# A nanobody against a cupin barrel protein, change by change

The starting design was a 113-residue nanobody (VHH), modelled against strands and loops of a Cupin 2 conserved barrel domain-containing protein.

Target sequence, possibly one domain of the protein: MTMISKDRDVAFHRKGWGYEKLMANSELYCGKLLVVETGLRCSIHFHKLKDETFYIQDGCIIMRVWEDDSHGWPTGPMVFLEEFPNIEHGSEFLMEKGDRLVIPPNTPHQFIGVDAQSTIIEISTQHFEDDSYRIQKGD

Starting design: DVQLQASGGGSVQAGGSLRLSCVASQNTEDMVFIGWYRQVPGSQRERVALIWGNNIAYAGSVEGRFTISRDNAKNSIYLQMNNLKPEDSAVYYCRALLDGDYWGQGTQVTVSS

Folding the sequences together gives this model.
Amino acid sequence: MTMISKDRDVAFHRKGWGYEKLMANSELYCGKLLVVETGLRCSIHFHKLKDETFYIQDGCIIMRVWEDDSHGWPTGPMVFLEEFPNIEHGSEFLMEKGDRLVIPPNTPHQFIGVDAQSTIIEISTQHFEDDSYRIQKGD
Amino acid sequence: DVQLQASGGGSVQAGGSLRLSCVASQNTEDMVFIGWYRQVPGSQRERVALIWGNNIAYAGSVEGRFTISRDNAKNSIYLQMNNLKPEDSAVYYCRALLDGDYWGQGTQVTVSS
């Protein structure tokens, strides 16, 4: 059955760095709105299944990405830095309104808010709660 | 707590140059990012130049004319502003992110025709 979902009924998750709204999550795709506050950051994490694109709708962020996975990344919900000897070699991109970046599976990443409030649209394959593998805590 | 002290503003004719300085109370290499913003009365602050890690970015309107640099021994960053235009007139602010978001006091830049 097709029906309208009101904003109050959209899944809302407050985070230390801001908040996210889960606009859609089906077997085919997922869409999230991410609002990140200035100077705050999400965890360094990766997904084994999710293939995602971050699109900057407003504001500015720094996106950190680690693409060298020749040694594999540890699995589990809590991973300590001593298990990632290459964590210091990430690439850092300044992303402004209109920019986008594809993050394939098994690619650790972290966004950091630069402007007052930055709005990111996440377009991805289906989201699963147990598909997020944290390497380092964020805010 | 980070203290940021900006200086070097002033009046200059179009085509001229100015160099802004910002002295931080801590090592600038420890900052998540540090850089320069500017504001014209009635407008939002505009990002002019930013350093994060070993990366530098400029606003499109100043690229090729402005150069941000860092002197770690003096805990300082600089903004060399060349070929100044009247639209560069603004209050310029130094900003840094570390354990919080810190702003210096502004320094006025006025470019006359």

All structures and binding outcomes here were computed rather than measured. Numbering is sequential along each chain and follows no antibody scheme.

In the binder's CDR1, V32 rested on target I112, and F33 on target I62 and V114. W52 of CDR2 covered target I62, E92 and L94. Framework R47 lay against target C60 and formed salt bridges with E96 and D115. In CDR3, R95 hydrogen-bonded to target T38 and the V114 backbone, while L97 and D101 met target G39 and T38, respectively.

Each variant was made from, and compared with, the best design so far, called the reference.

## 1. V32->I

V32->I improved predicted affinity over the starting design and became the reference. Valine had packed against target I112, whereas isoleucine, one carbon larger, only grazed I112 and R41. These lighter contacts did not explain the gain.

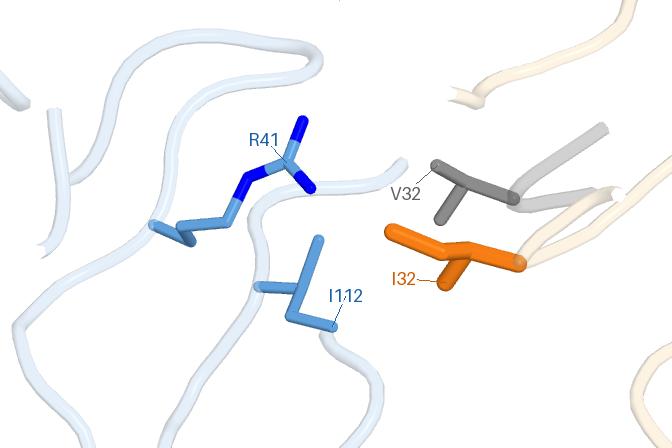
V32->I beside target R41 and I112, with the old side chain gray, the new one orange and target residues blue. In every panel, a dashed line is a polar contact in that particular model; a bond that most other predictions lack is treated as absent in the text.

## 2. L98->I

The L98->I variant was predicted to bind about as well as the reference, and was not kept. This CDR3 leucine had hydrogen-bonded to target R41 through its backbone. Isoleucine made no lasting contact, suggesting that the bond contributed little here.

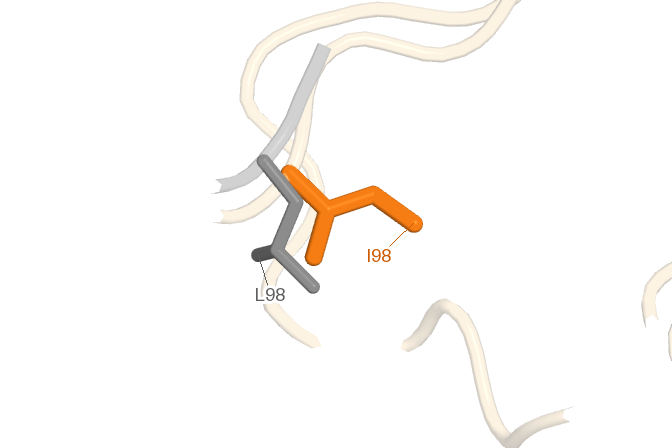
L98->I, with the old binder laid onto the new pose and no target residue close enough to draw.

## 3. L97->N

L97->N was computed to stabilize binding and was carried forward. Leucine had rested on target G39, while asparagine only brushed T38 and G39. Elsewhere, binder I32, F33 and R47 gained packing against target G39, T38 and E96, respectively. A smaller, polar residue may have let the surrounding interface settle closer.

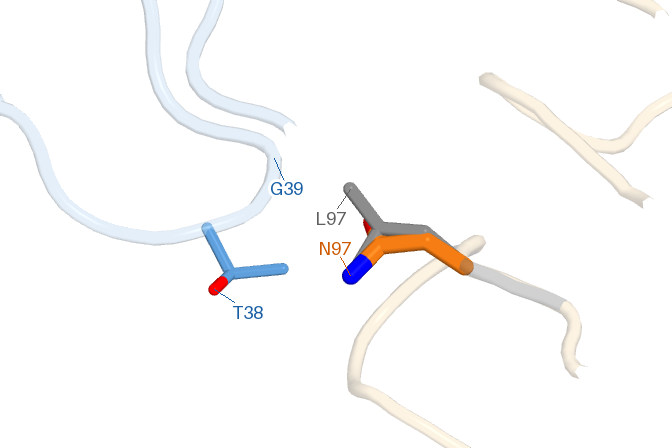
L97->N near target T38 and G39, with the old binder laid onto the new pose.

## 4. N55->K

With N55->K, predicted binding weakened, so the reference stood. The CDR2 asparagine had just reached target E92, and lysine packed against it. A positive charge beside a glutamate looks attractive, but the cost of desolvating and ordering a long side chain may have outweighed the attraction.

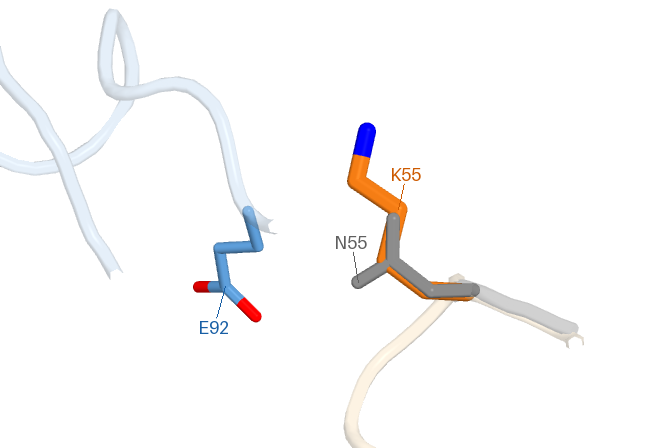
N55->K beside target E92.

## 5. R95->M

Predicted affinity fell sharply with R95->M, and arginine stayed. It had donated a hydrogen bond to the backbone of target V114, which methionine's side chain cannot do. Methionine only skimmed target T38, and binder R47 lost its packing on target E96. The missing donor, the missing charge or both probably mattered.

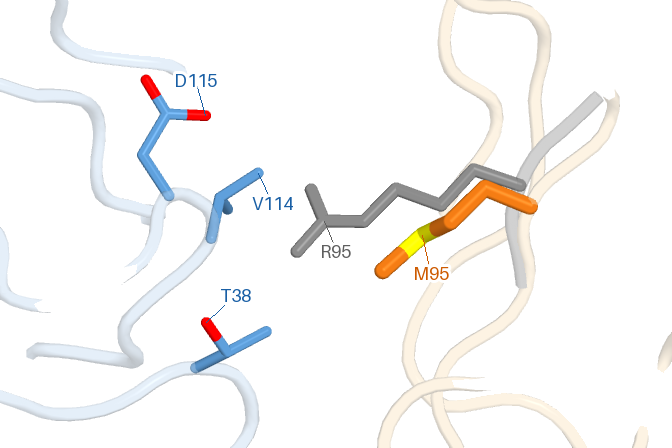
R95->M with target T38, V114 and D115.

## 6. L50->V

The L50->V variant was predicted to bind worse and was dropped. This CDR2 leucine had reached target V114, but the shorter valine found no stable partner. Binder F33 and R47 also lost packing on target T38 and E96, respectively. New hydrogen bonds from binder R95 and N97 to target T38 apparently did not compensate.

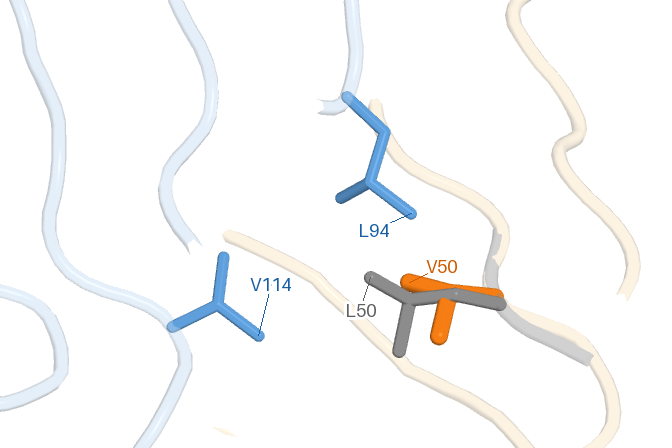
L50->V near target L94 and V114.

## 7. L50->W

L50->W was computed to be strongly destabilizing for binding and was discarded. Leucine had fitted against target V114, but with tryptophan the binder could not be placed reliably. The indole ring was plausibly too large for that space.

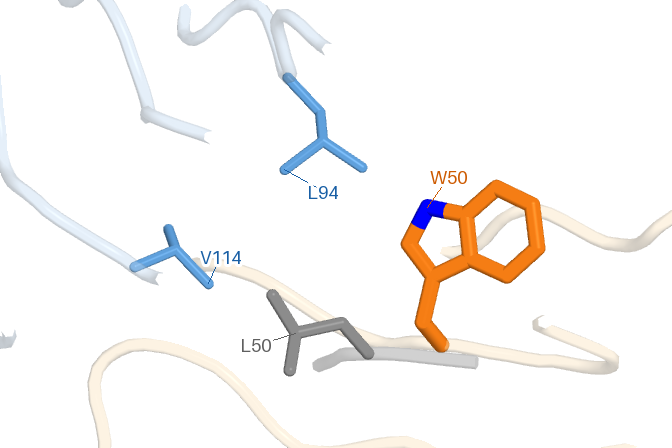
L50->W near target L94 and V114.

## 8. D101->F

With D101->F, predicted binding weakened greatly, and aspartate was retained. It had lain against target T38, whereas the variant had no dependable pose. A large hydrophobic ring may be a poor substitute for a small, charged group beside this loop.

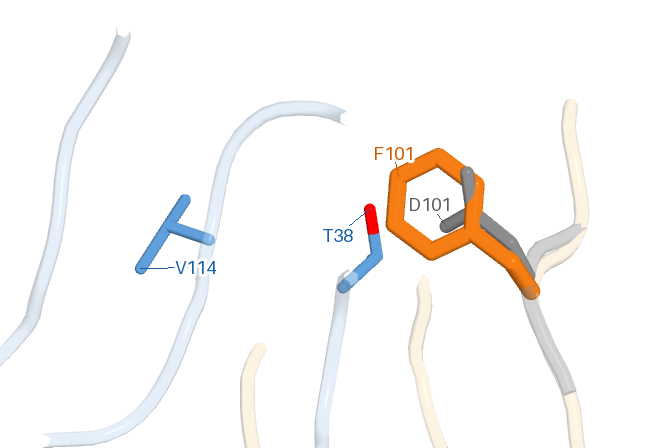
D101->F laid onto the earlier design's pose, with target T38 and V114.

## 9. N97->T

N97->T diminished predicted affinity, leaving the reference unchanged. Threonine kept asparagine's light touch on target T38 but not on G39. Binder I32 also left target G39, and binder F33 traded target T38 for I62 and G113. Although binder R95 gained a hydrogen bond to target T38, branching close to the backbone may have disturbed the fit along this loop.

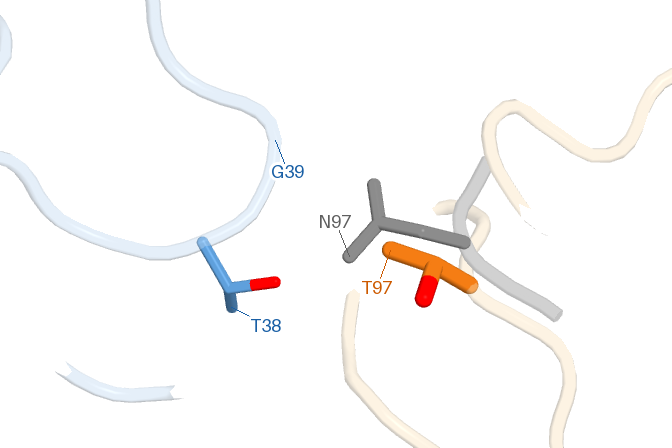
N97->T beside target T38 and G39.

## 10. N97->R

The N97->R variant was predicted to bind far worse and was set aside. Arginine packed against target T38 and G39, which asparagine had only brushed, and hydrogen-bonded to the T38 backbone. Binder R95 also gained a bond to that threonine, while binder F33 lost its packing there. The richer contacts did not explain the outcome, though extra bulk, or positive charge near target R41, might have been costly.

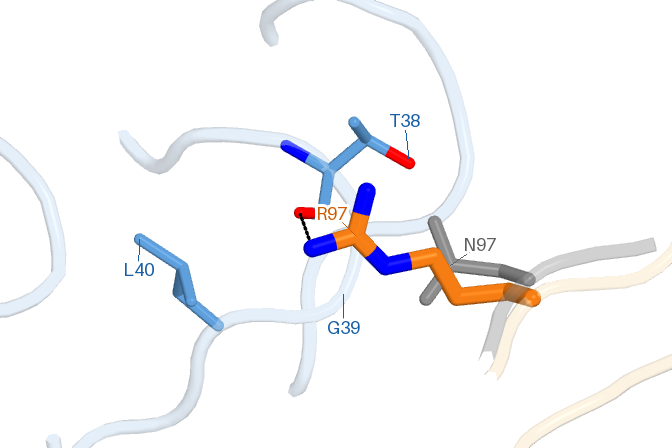
N97->R with target T38, G39 and L40.

## 11. R95->T

The computed verdict on R95->T was a severe loss of binding, so arginine stayed again. No trustworthy pose emerged. Threonine can donate a hydrogen bond, but was probably too short to reach the backbone of target V114 as arginine had. Like methionine, it also lacked the charge.

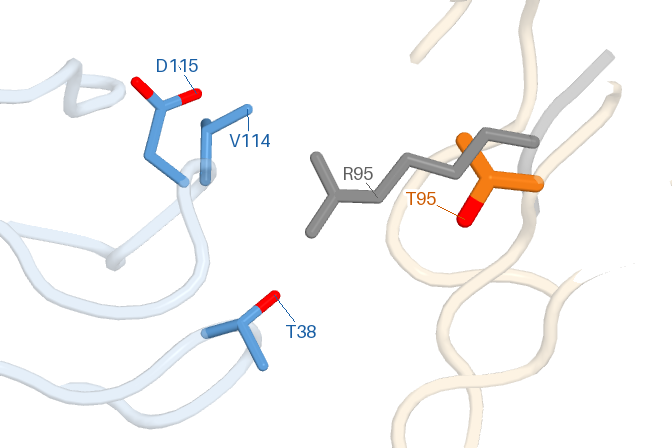
R95->T with target T38, V114 and D115.

## 12. N55->R

With N55->R, modelled binding weakened, and the change was not kept. Like asparagine, arginine only grazed target E92, adding a faint contact with G90. Both long, positive residues had now lost to asparagine, suggesting that a nearby acid was not enough to reward them.

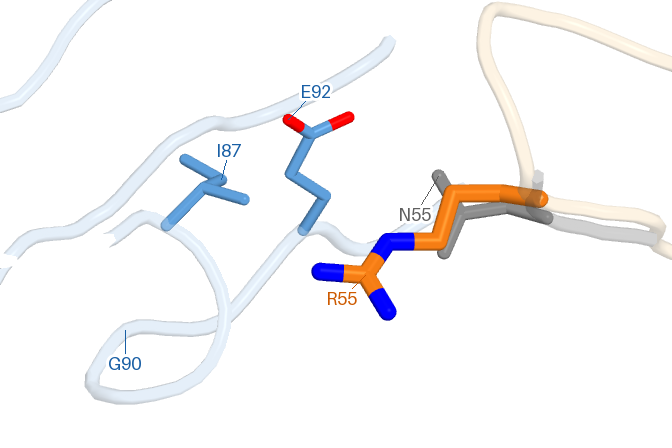
N55->R near target I87, G90 and E92.

## 13. D101->L

Predicted affinity dropped steeply with D101->L, and the reference stood. Aspartate had met target T38, but leucine left the binder without a reliable placement. Since phenylalanine had done the same, losing the carboxylate or adding hydrophobic bulk seemed a likelier cause than ring shape.

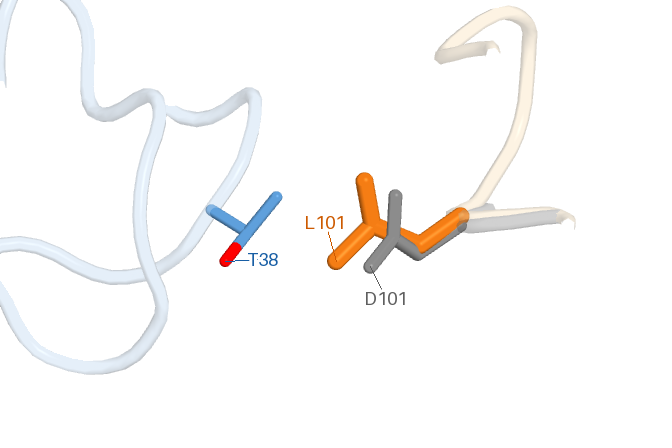
D101->L laid onto the earlier design's pose, with target T38.

## 14. F33->R

The F33->R variant was expected to bind much worse and was discarded. In the reference, phenylalanine sat against target T38 and V114. Arginine gave no convincing pose, perhaps because it put a charge against a largely nonpolar patch.

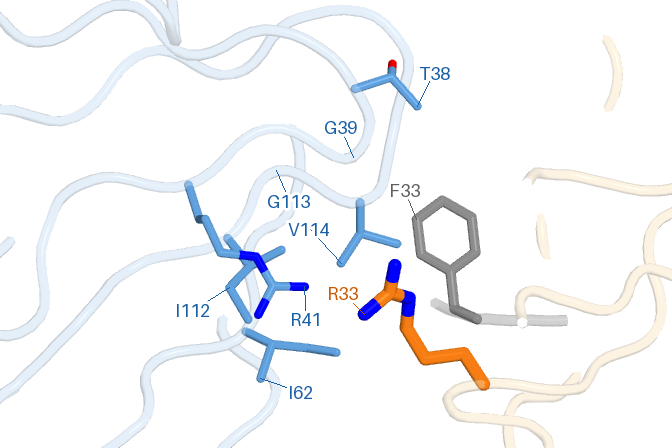
F33->R among target T38, G39, R41, I62, I112, G113 and V114.

## 15. L50->P

L50->P was computed to destabilize binding severely, so leucine remained against target V114. The variant's pose was uncertain. Proline has less reach and no backbone NH, and may have distorted the binder locally.

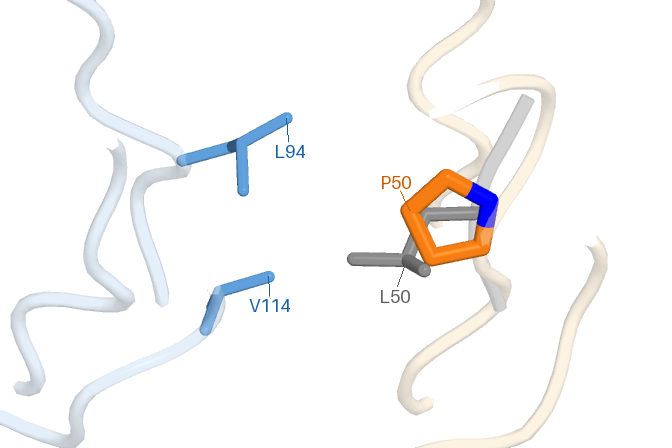
L50->P near target L94 and V114.

## 16. W52->Y

With W52->Y, predicted binding improved, giving a new reference. Tyrosine lost tryptophan's hydrogen bond to target E92, but kept the packing on I62, E92 and L94 and added F93. The pose shifted: binder I32 moved from target G39 to R64 and I112, and binder F33 from target T38 and V114 to I62. The smaller ring may have seated the binder better on the strands.

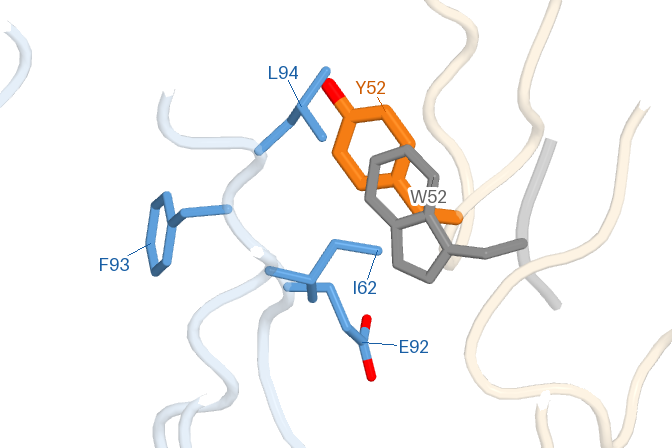
W52->Y with target I62, E92, F93 and L94.

## 17. Y52->N

Y52->N lowered predicted affinity, and tyrosine was kept. Asparagine held on to target I62 and hydrogen-bonded to E92, but gave up the packing on E92, F93 and L94. Binder I32 and F33 gained contacts with target I62 and V114, respectively. Broad aromatic coverage appeared to be worth more here than a hydrogen bond.

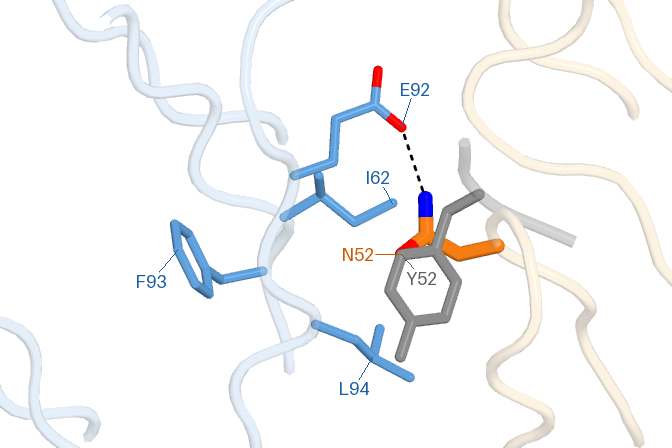
Y52->N with target I62, E92, F93 and L94.

## The final design and what the target wanted

The best design carried V32->I/L97->N/W52->Y. Its interface was modelled with confidence, and it was predicted to bind far better than the start.

Final design: DVQLQASGGGSVQAGGSLRLSCVASQNTEDMIFIGWYRQVPGSQRERVALIYGNNIAYAGSVEGRFTISRDNAKNSIYLQMNNLKPEDSAVYYCRANLDGDYWGQGTQVTVSS

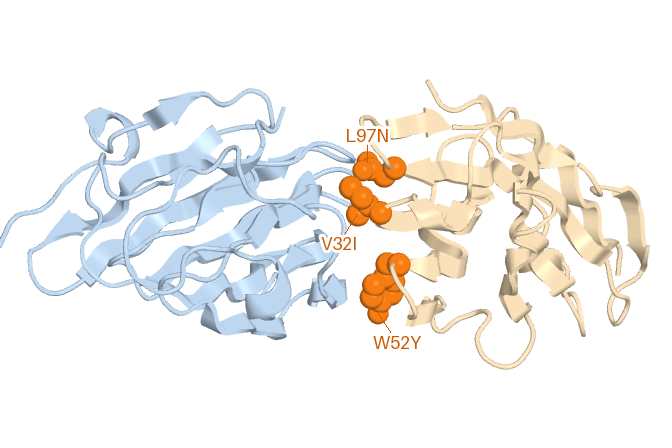
The final complex, with the target pale blue, the binder pale orange and side chains that differ from the start as orange spheres.

On the target's strands, the predictions favored hydrophobic and aromatic packing: binder I32 on target R64 and I112, binder F33 on target I62, and binder Y52 across target I62, E92, F93 and L94. Binder R47 formed salt bridges with target E96 and D115, though it was never varied.

At the target's loops, they favored polar side chains. Binder position 95 suited a long, charged donor, with arginine bonding to target T38 and the V114 backbone. Position 97 suited a compact amide, which in the final model bonded to target R41 and the G39 backbone. Position 101 suited the small, acidic aspartate, by then resting on target G39.

The predictions argued against adding positive charge at binder positions 33, 55 or 97, placing large hydrophobic residues at 101, neutralizing R95, removing the ring at 52, or exchanging L50 for something shorter, bulkier or more rigid. Extra contacts alone did not ensure better predicted binding.